A helical surface that mixes greasy and charged side chains poses a double problem. A binder has to cover the nonpolar patches closely enough to displace water, yet any polar group it buries along the way needs a new partner. The target here, a phage gp6-like head-tail connector protein (possibly just one domain of it), offers such a surface, and the binder is an antibody Fv. All structures and effects on binding are computed rather than measured, so they may be mistaken.

The target sequence is: MENENIKSIVEEVKEYLNITWIEEDAKIEKMVVRGINYLENEIAGIALDFKDNFNRELLFNYCRYVRNNAIEYFEENFSKELFRLQIKSAANEVTKI

The starting design is: VH: QVQLQESGPGLVAPSQSLSITCTVSGFSISKDPFNWVRQPPGKGLEWLGMILIFGAPDYNSALKSRLSISKDNSKSQVFLKMNSLHTDDTARYYCARLRLLNLDYWGQGTTLTVSS VL: DIVLTQSPASLSASVGETVTITCRASGNLDNALAWYQQKQGKSPQLLVYYASYLADGVPSRFSGSGSGTQYSLKINSLQPEDFGSYYCQHLEDVPLTFGGGTKLEIK

This is the structural model for those sequences.
Amino acid sequence: MENENIKSIVEEVKEYLNITWIEEDAKIEKMVVRGINYLENEIAGIALDFKDNFNRELLFNYCRYVRNNAIEYFEENFSKELFRLQIKSAANEVTKI
Amino acid sequence: QVQLQESGPGLVAPSQSLSITCTVSGFSISKDPFNWVRQPPGKGLEWLGMILIFGAPDYNSALKSRLSISKDNSKSQVFLKMNSLHTDDTARYYCARLRLLNLDYWGQGTTLTVSS
Amino acid sequence: DIVLTQSPASLSASVGETVTITCRASGNLDNALAWYQQKQGKSPQLLVYYASYLADGVPSRFSGSGSGTQYSLKINSLQPEDFGSYYCQHLEDVPLTFGGGTKLEIK
């Protein structure tokens, strides 16, 4: 689940944000790692598969909000999606048992 | 041990507002969503809404315009406010913790009567 | 919004009988369904979560089953303490609506 290629995700985030230059790559990578950690450890409680479109788009929006200095609005604006992530993750945890 | 205890005004006149507080002891409220559920006398359970772990609320769509749910993590309290009350809002009001796809802890509930 | 239709609305049964309560959803729940018991004058108590998992302390005579849009709660060999009201609730997506309830009375 956690075995996504970080560099591949960084390139996709750059495409999503229309970033064509390389000078911000280190900053974007830190933002992506922070977003993955937030979604996995603060929201879901388990490792996530970022090949899943729902998980991936949620990460992209997290990064967009961070980049635009709007992170304080992210949880309010995505409250339903974050809850849905928690539901999906709880279902996966229950079925492993 | 874990306890959830609702407290509210008991009796309120129509058109006024309701404020109910759920006081939680035995665990931190910062890590789980909390729900408000009501039950009119002799009737079933109605989900009103919840407060998510980061303080964003979600509401029953039919009641959304009249509801406000919030919390104060430092006081271990969850709040329900409802405006423009009518007699149909007479019910027992419960708070409940959401964990692992269920409501595992419920308060005892507090009764609201809306009457002139 | 997903609507839960619970049946029957009321049921009379004797101690020792087996009863089944059903909950039908207007959309796929993916097993995100819980069952609660409520005795007269008391708060609801969790019986079953994720369609078929028994909550801690719930007797094994209770069982939940189903998938998709159709779910059931079965109570084998009814005991006097089992009489009361039963509710299903889905947790697939907000709003987290309840079924209309089933009142189980002693015959």
């Amino acid at each position: 689940m956690e075995n996504e290629n970080i560099k591949s995700i960084v390139e996709e985030v750059k495409e999503y944000l229309n970033i064509t230059w390389i000078e911000e790559d280190a900053k974007i990578e830190k933002m992506v790692v922070r977003g993955i950690n937030y979604l996995e450890n603060e929201i879901a409680g388990i490792a996530l598969d970022f090949k899943d479109n729902f998980n991936r788009e949620l990460l992209f929006n997290y990064c967009r909000y961070v980049r635009n200095n709007a992170i304080e609005y992210f949880e309010e604006n995505f409250s339903k999606e974050l809850f849905r992530l928690q539901i999906k993750s709880a279902a996966n945890e229950v079925t492993k048992i | 041990q874990v306890q959830l205890q609702e407290s509210g005004p008991g009796l309120v006149a129509p058109s006024q507002s309701l404020s109910i507080t759920c006081t939680v002891s035995g665990f931190s409220i910062s890590k789980d969503p909390f729900n408000w559920v009501r039950q009119p006398p002799g009737k079933g359970l109605e989900w009103l809404g919840m407060i998510l772990i980061f303080g964003a609320p979600d509401y029953n769509s039919a009641l959304k315009s009249r509801l406000s749910i919030s919390k104060d993590n430092s006081k271990s309290q969850v709040f329900l406010k409802m405006n423009s009350l009518h007699t149909d809002d007479t019910a027992r009001y419960y708070c409940a913790r959401l964990r692992l796809l269920n409501l595992d802890y419920w308060g005892q509930g507090t009764t609201l009567t809306v009457s002139s | 919004d997903i609507v839960l239709t619970q049946s029957p609305a009321s049921l009379s049964a004797s101690v020792g009988e087996t009863v089944t309560i059903t909950c039908r959803a207007s959309g796929n729940l993916d097993n995100a369904l819980a069952w609660y018991q409520q005795k007269q004058g008391k708060s609801p108590q969790l019986l079953v979560y994720y369609a078929s998992y028994l909550a801690d302390g719930v007797p094994s005579r209770f069982s939940g089953s189903g998938s998709g849009t159709q779910y059931s709660l079965k109570i084998n060999s009814l005991q006097p303490e089992d009489f009361g009201s039963y509710y299903c609730q889905h947790l697939e997506d907000v709003p987290l609506t309840f079924g209309g309830g089933t009142k189980l009375e002693i015959k």

Residues are numbered sequentially along each chain, not by an antibody scheme. Binder residues are marked heavy-chain or light-chain, and each trial is compared with the working design, the best so far. At the outset this is the starting antibody, which has no reliably modelled position on the target.

The first trial makes the light-chain replacement Y53W in CDR-L2, and the modelled interface deteriorates. Tryptophan offers a broader aromatic face than tyrosine, but the antibody finds no dependable placement with either, so there are no contacts to explain the decline.

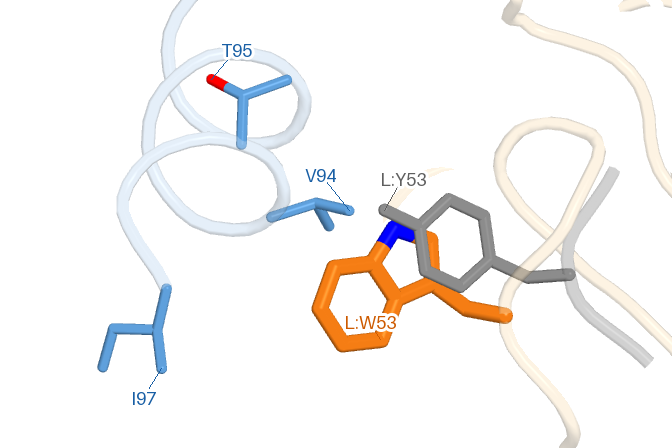
Light-chain Y53W is shown with target Val94, Thr95 and Ile97; in all close-ups the old side chain is gray, the new one orange and the target's residues blue. Throughout, dashed lines are the polar contacts of just the one model drawn; some don't hold up in repeat predictions, and the text doesn't count them.

With light-chain E92Y in CDR-L3, the modelled interface is essentially unchanged. The glutamate has no reliable contacts to compare, and the tyrosine only grazes target Arg84 and Ile87. So light a touch apparently adds little, and the starting antibody remains the working design.

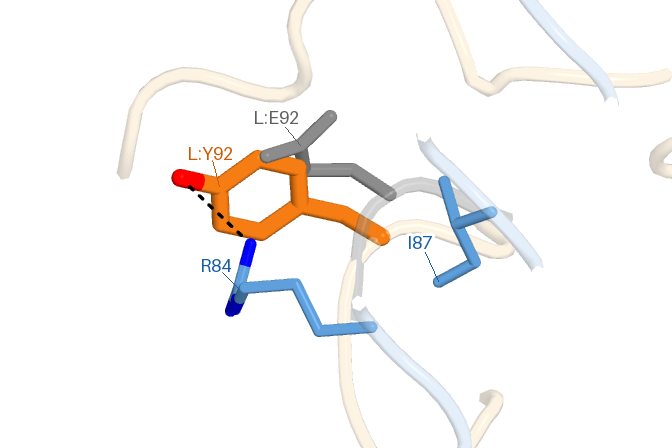
Light-chain E92Y is shown with target Arg84 and Ile87.

Heavy-chain L98Q, in CDR-H3, makes the modelled interface deteriorate. A nonpolar side chain gives way to an amide of similar size, which is costlier to bury. Neither version docks convincingly, however, so the cause is open.

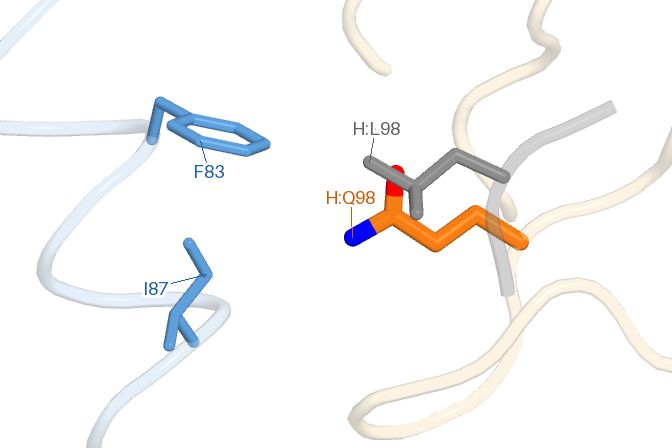
Heavy-chain L98Q is shown with target Phe83 and Ile87.

The next trial is heavy-chain L52R in CDR-H2, and the modelled interface deteriorates. A compact hydrocarbon becomes a long, positively charged side chain, but the placement is uncertain before and after, and no particular contact can be blamed. The leucine stays.

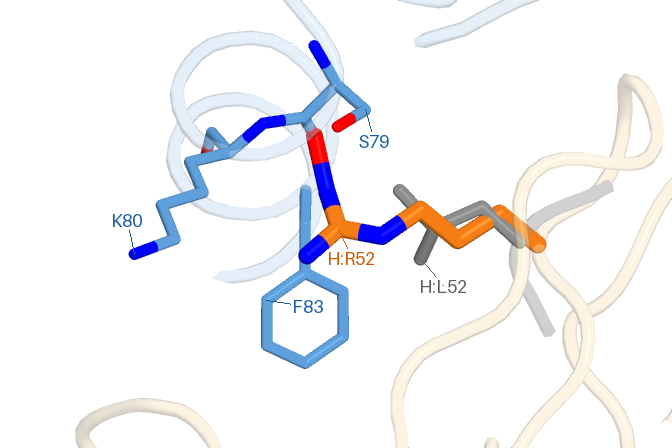
Heavy-chain L52R is shown with target Ser79, Lys80 and Phe83.

One position along, heavy-chain I53N improves the modelled interface greatly. Where the isoleucine version has no settled placement, the asparagine forms a hydrogen bond to target Gln86. Both side chains end in amides, which can donate and accept hydrogen bonds, whereas isoleucine's can do neither. Because such bonds depend on direction, this one plausibly helps fix the antibody's orientation. I53N enters the working design.

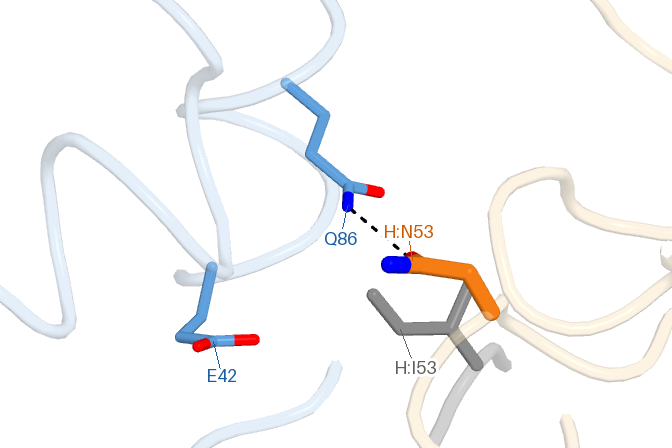
Heavy-chain I53N is shown with target Glu42 and Gln86.

A trial combining heavy-chain F54I with light-chain Y49V/V94Y/L96V makes the modelled interface deteriorate sharply. In the working design, heavy-chain Phe54 in CDR-H2 rests against target Ile43, Glu75 and Leu82, and light-chain Tyr49, a framework residue, meets target Val94. In CDR-L3, light-chain Val94 lies against target Lys80 and Phe83, and light-chain Leu96 also touches Phe83.

After the replacements, the antibody no longer has a dependable placement. Three side chains shrink and one grows, so both gaps and crowding are possible, but the damage cannot be assigned to any one of them. All four are discarded.

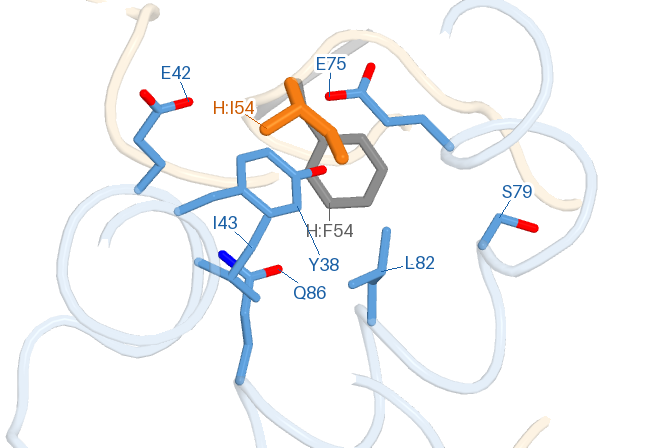
Heavy-chain F54I is shown with target Tyr38, Glu42, Ile43, Glu75, Ser79, Leu82 and Gln86.

Light-chain E92M leaves the modelled interface about where it was. The glutamate brushes target Arg84 and Ile87, and the methionine brushes only Ile87. Neither engages the target much at this stage, which probably explains why removing the charge matters so little. The glutamate is retained.

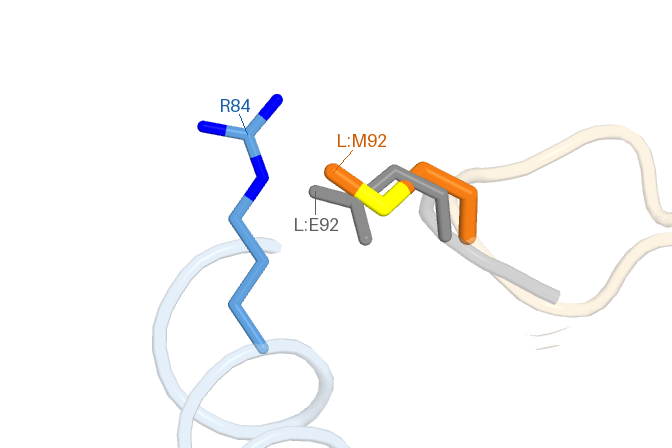
Light-chain E92M is shown with target Arg84.

When heavy-chain D58E is made in CDR-H2, the modelled interface improves. The aspartate only just reaches target Lys80. The glutamate lies against that lysine and forms hydrogen bonds to its backbone and to target Ser79. Since the charge is the same, the likely advantage is reach: one more methylene brings the carboxylate to its partners. Elsewhere, light-chain Asp93 gains a salt bridge with target Arg84. The working design now carries heavy-chain I53N/D58E.

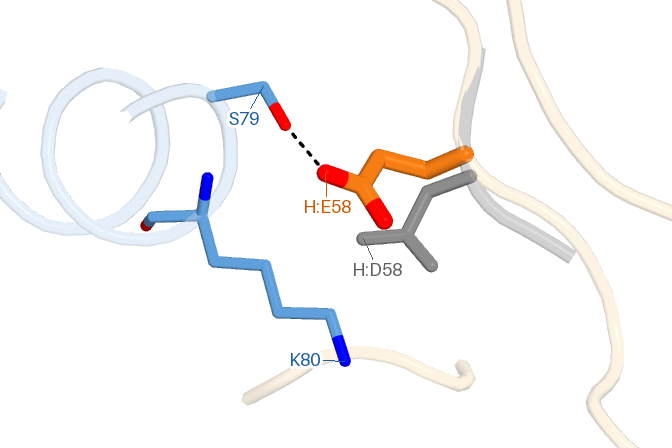
Heavy-chain D58E is shown with target Ser79 and Lys80.

The same exchange in CDR-L1, light-chain D30E, has no appreciable effect on the modelled interface. Neither acid holds a lasting contact with the target. Extra length presumably helps only when it brings a partner within range, and the replacement is not kept.

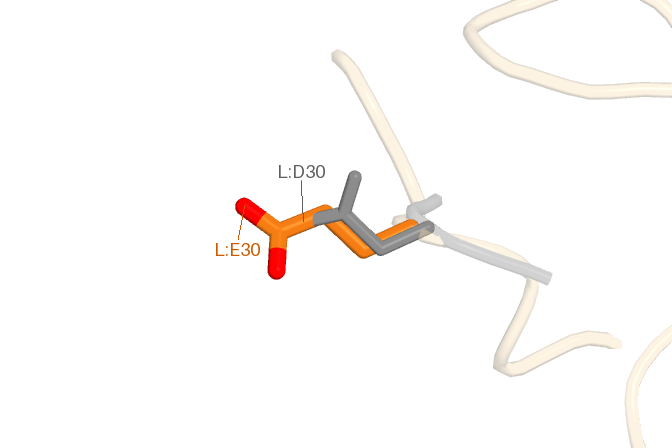
Light-chain D30E is shown, with no target residue near enough to be drawn.

Under light-chain Y50Q in CDR-L2, the modelled interface deteriorates markedly. The tyrosine covers target Ala91, Val94 and Thr95, while the glutamine keeps only Thr95. A flat ring suits this patch of small, largely nonpolar side chains, and a narrow amide is probably a poor cover for it.

The heavy chain's contacts shift too. Heavy-chain Pro33, Leu52 and Asn53 gain contacts with target Gln86, but heavy-chain Leu52 and Phe54 leave target Ser79, and heavy-chain Glu58 loses its bond to the Lys80 backbone. The ring may therefore help seat the whole antibody, and it stays.

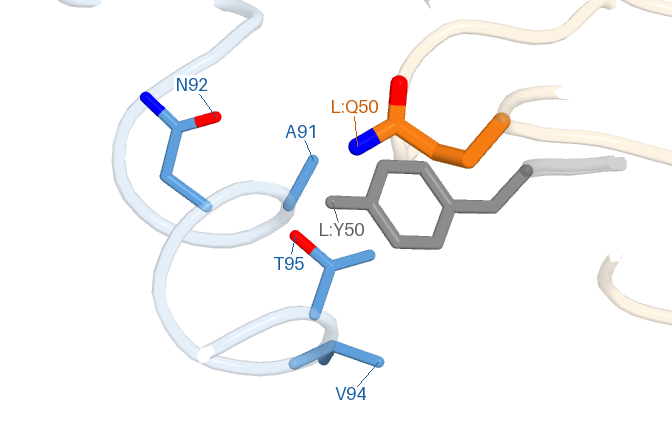
Light-chain Y50Q is shown with target Ala91, Asn92, Val94 and Thr95.

Heavy-chain L101F in CDR-H3 brings a large deterioration of the modelled interface. The leucine sits against target Ile87, Ala90 and Ala91, and the phenylalanine keeps all three while adding Val94. Meanwhile heavy-chain Leu100 loses target Glu93, and at target Ser79 heavy-chain Phe54 loses contact as heavy-chain Glu58 gains it. These changes do not readily account for so large a decline, though the rigid ring may disturb the fit around it. Touching more residues need not mean fitting better, and the leucine remains.

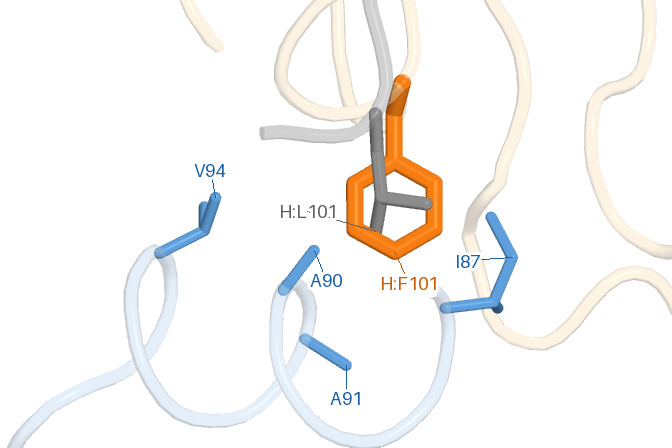
Heavy-chain L101F is shown with target Ile87, Ala90, Ala91 and Val94.

Next door, heavy-chain L100G improves the modelled interface. The leucine contacts target Ala90, Glu93 and Val94, whereas glycine, which has no side chain, merely skims Ile87 and Ala90. Its neighbour, heavy-chain Leu101, now reaches target Val94 as well. Less bulk or a more flexible backbone may let the loop settle against the helix. L100G joins the working design.

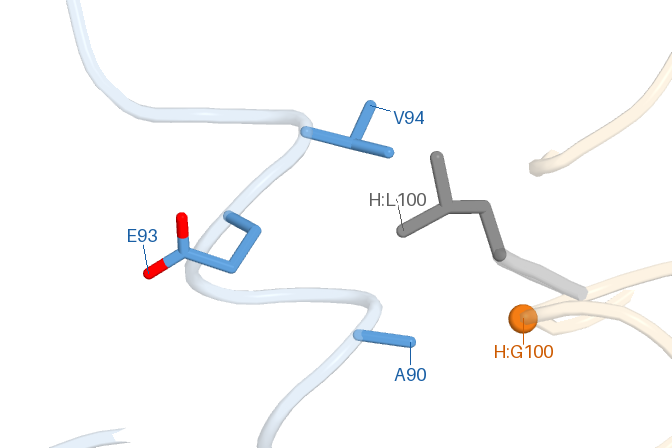
Heavy-chain L100G is shown with target Ala90, Glu93 and Val94.

The following trial joins heavy-chain P33N to light-chain Y53R/E92F/D93Q, and the modelled interface improves. In CDR-H1, heavy-chain Pro33 has only a glancing contact with target Gln86, and the asparagine forms a hydrogen bond to it. Light-chain Arg53 keeps the tyrosine's contact with target Val94 and adds a hydrogen bond to that residue's backbone.

By this stage, the salt bridge with target Arg84 belongs to light-chain Glu92, and light-chain Asp93 has no persistent contact. Light-chain Phe92 gives up the bridge, instead lying against Arg84 and hydrogen bonding to it through its own backbone, and light-chain Gln93 rests on the same arginine. Arginine has a hydrocarbon stem and a flat head, so neutral side chains can fit against it well.

Elsewhere, heavy-chain Asn53 gains a hydrogen bond to the backbone of target Glu42, and heavy-chain Glu58 gains a salt bridge with target Lys80. The four replacements are carried forward together, and their separate contributions are unknown.

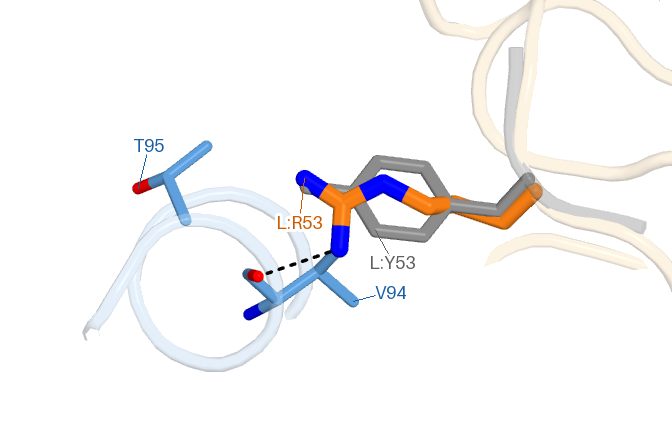
Light-chain Y53R is shown with target Val94 and Thr95.

After light-chain F92Y, the modelled interface holds steady. Both rings lie against target Arg84, and the backbone hydrogen bond survives. The added hydroxyl appears to find no partner on the target, so the phenylalanine stays.

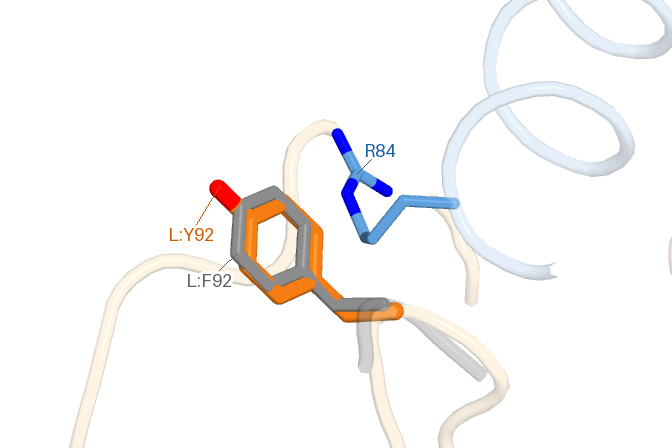
Light-chain F92Y is shown with target Arg84.

Light-chain Q93W makes little difference to the modelled interface. The glutamine touches only target Arg84, while the tryptophan spreads across Lys80, Glu81 and Arg84, and light-chain Asp30 gains a salt bridge with Arg84. The contacts do not explain why this wider footprint brings no benefit. The working design keeps glutamine.

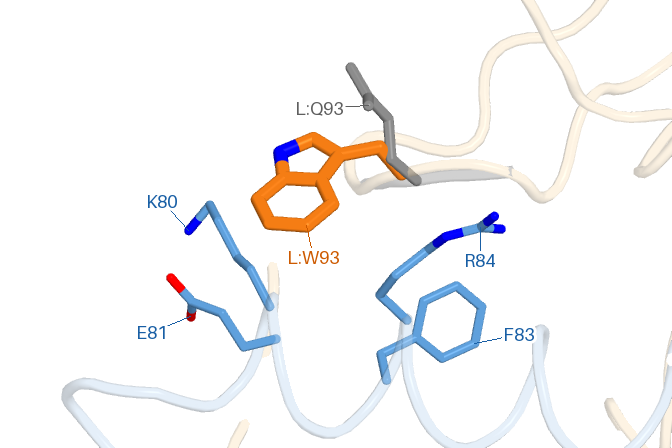
Light-chain Q93W is shown with target Lys80, Glu81, Phe83 and Arg84.

With the framework replacement light-chain Y49D, the modelled interface is much the same. The tyrosine now only grazes target Val94, and the aspartate makes no stable contact. Heavy-chain Leu101 also loses target Val94, and light-chain Arg53 loses its hydrogen bond to that backbone. These losses cost little, suggesting some slack at this end of the site, but the replacement is not adopted.

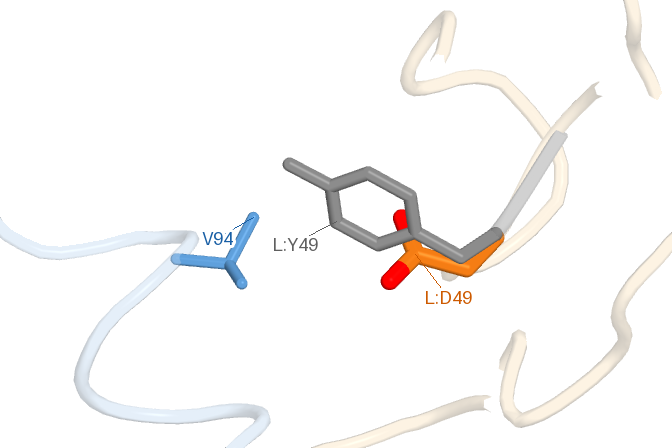
Light-chain Y49D is shown with target Val94.

The best design overall carries heavy-chain P33N/I53N/D58E/L100G and light-chain Y53R/E92F/D93Q. Its modelled interface is greatly improved over the start and is predicted with confidence.

Its sequence is: VH: QVQLQESGPGLVAPSQSLSITCTVSGFSISKDNFNWVRQPPGKGLEWLGMILNFGAPEYNSALKSRLSISKDNSKSQVFLKMNSLHTDDTARYYCARLRGLNLDYWGQGTTLTVSS VL: DIVLTQSPASLSASVGETVTITCRASGNLDNALAWYQQKQGKSPQLLVYYASRLADGVPSRFSGSGSGTQYSLKINSLQPEDFGSYYCQHLFQVPLTFGGGTKLEIK

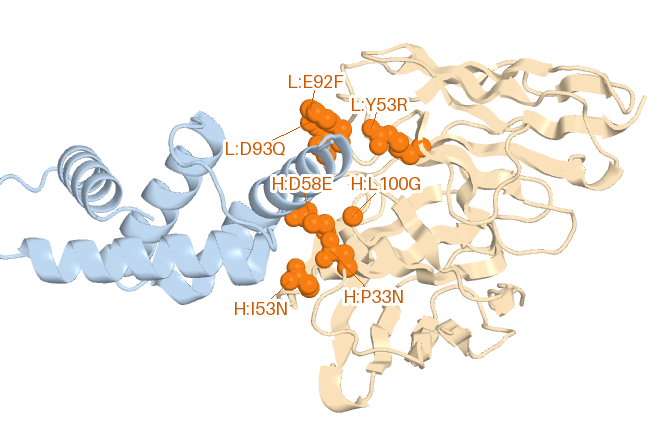
The whole final complex is shown with the target in pale blue, the binder in pale orange and the side chains that differ from the start as orange spheres.

For this target, the predictions favor nonpolar cover held in place by a few polar contacts. Target Phe83 is surrounded by heavy-chain Met50, Leu52 and Leu98 and light-chain Val94 and Leu96, while heavy-chain Phe54 spans target Ile43, Glu75, Ser79 and Leu82. These positions are best left hydrophobic, although none was tested alone in a well-placed complex. The evidence is more direct for a leucine at heavy-chain 101, against target Ile87, Ala90 and Ala91, and a tyrosine at light-chain 50, over target Ala91, Val94 and Thr95.

Among polar contacts, they favor an asparagine at heavy-chain 53 for target Gln86 and a glutamate at heavy-chain 58, long enough to reach target Ser79 and Lys80. Heavy-chain Asn33, light-chain Arg53 and the neutral light-chain pair at 92 and 93 against target Arg84 are supported only as a group, and that pair tolerates other side chains. Heavy-chain 100 does better as glycine than as leucine. The predictions argue against trading the ring at light-chain 50 for an amide, enlarging heavy-chain 101 to phenylalanine, or resizing several contact residues at once.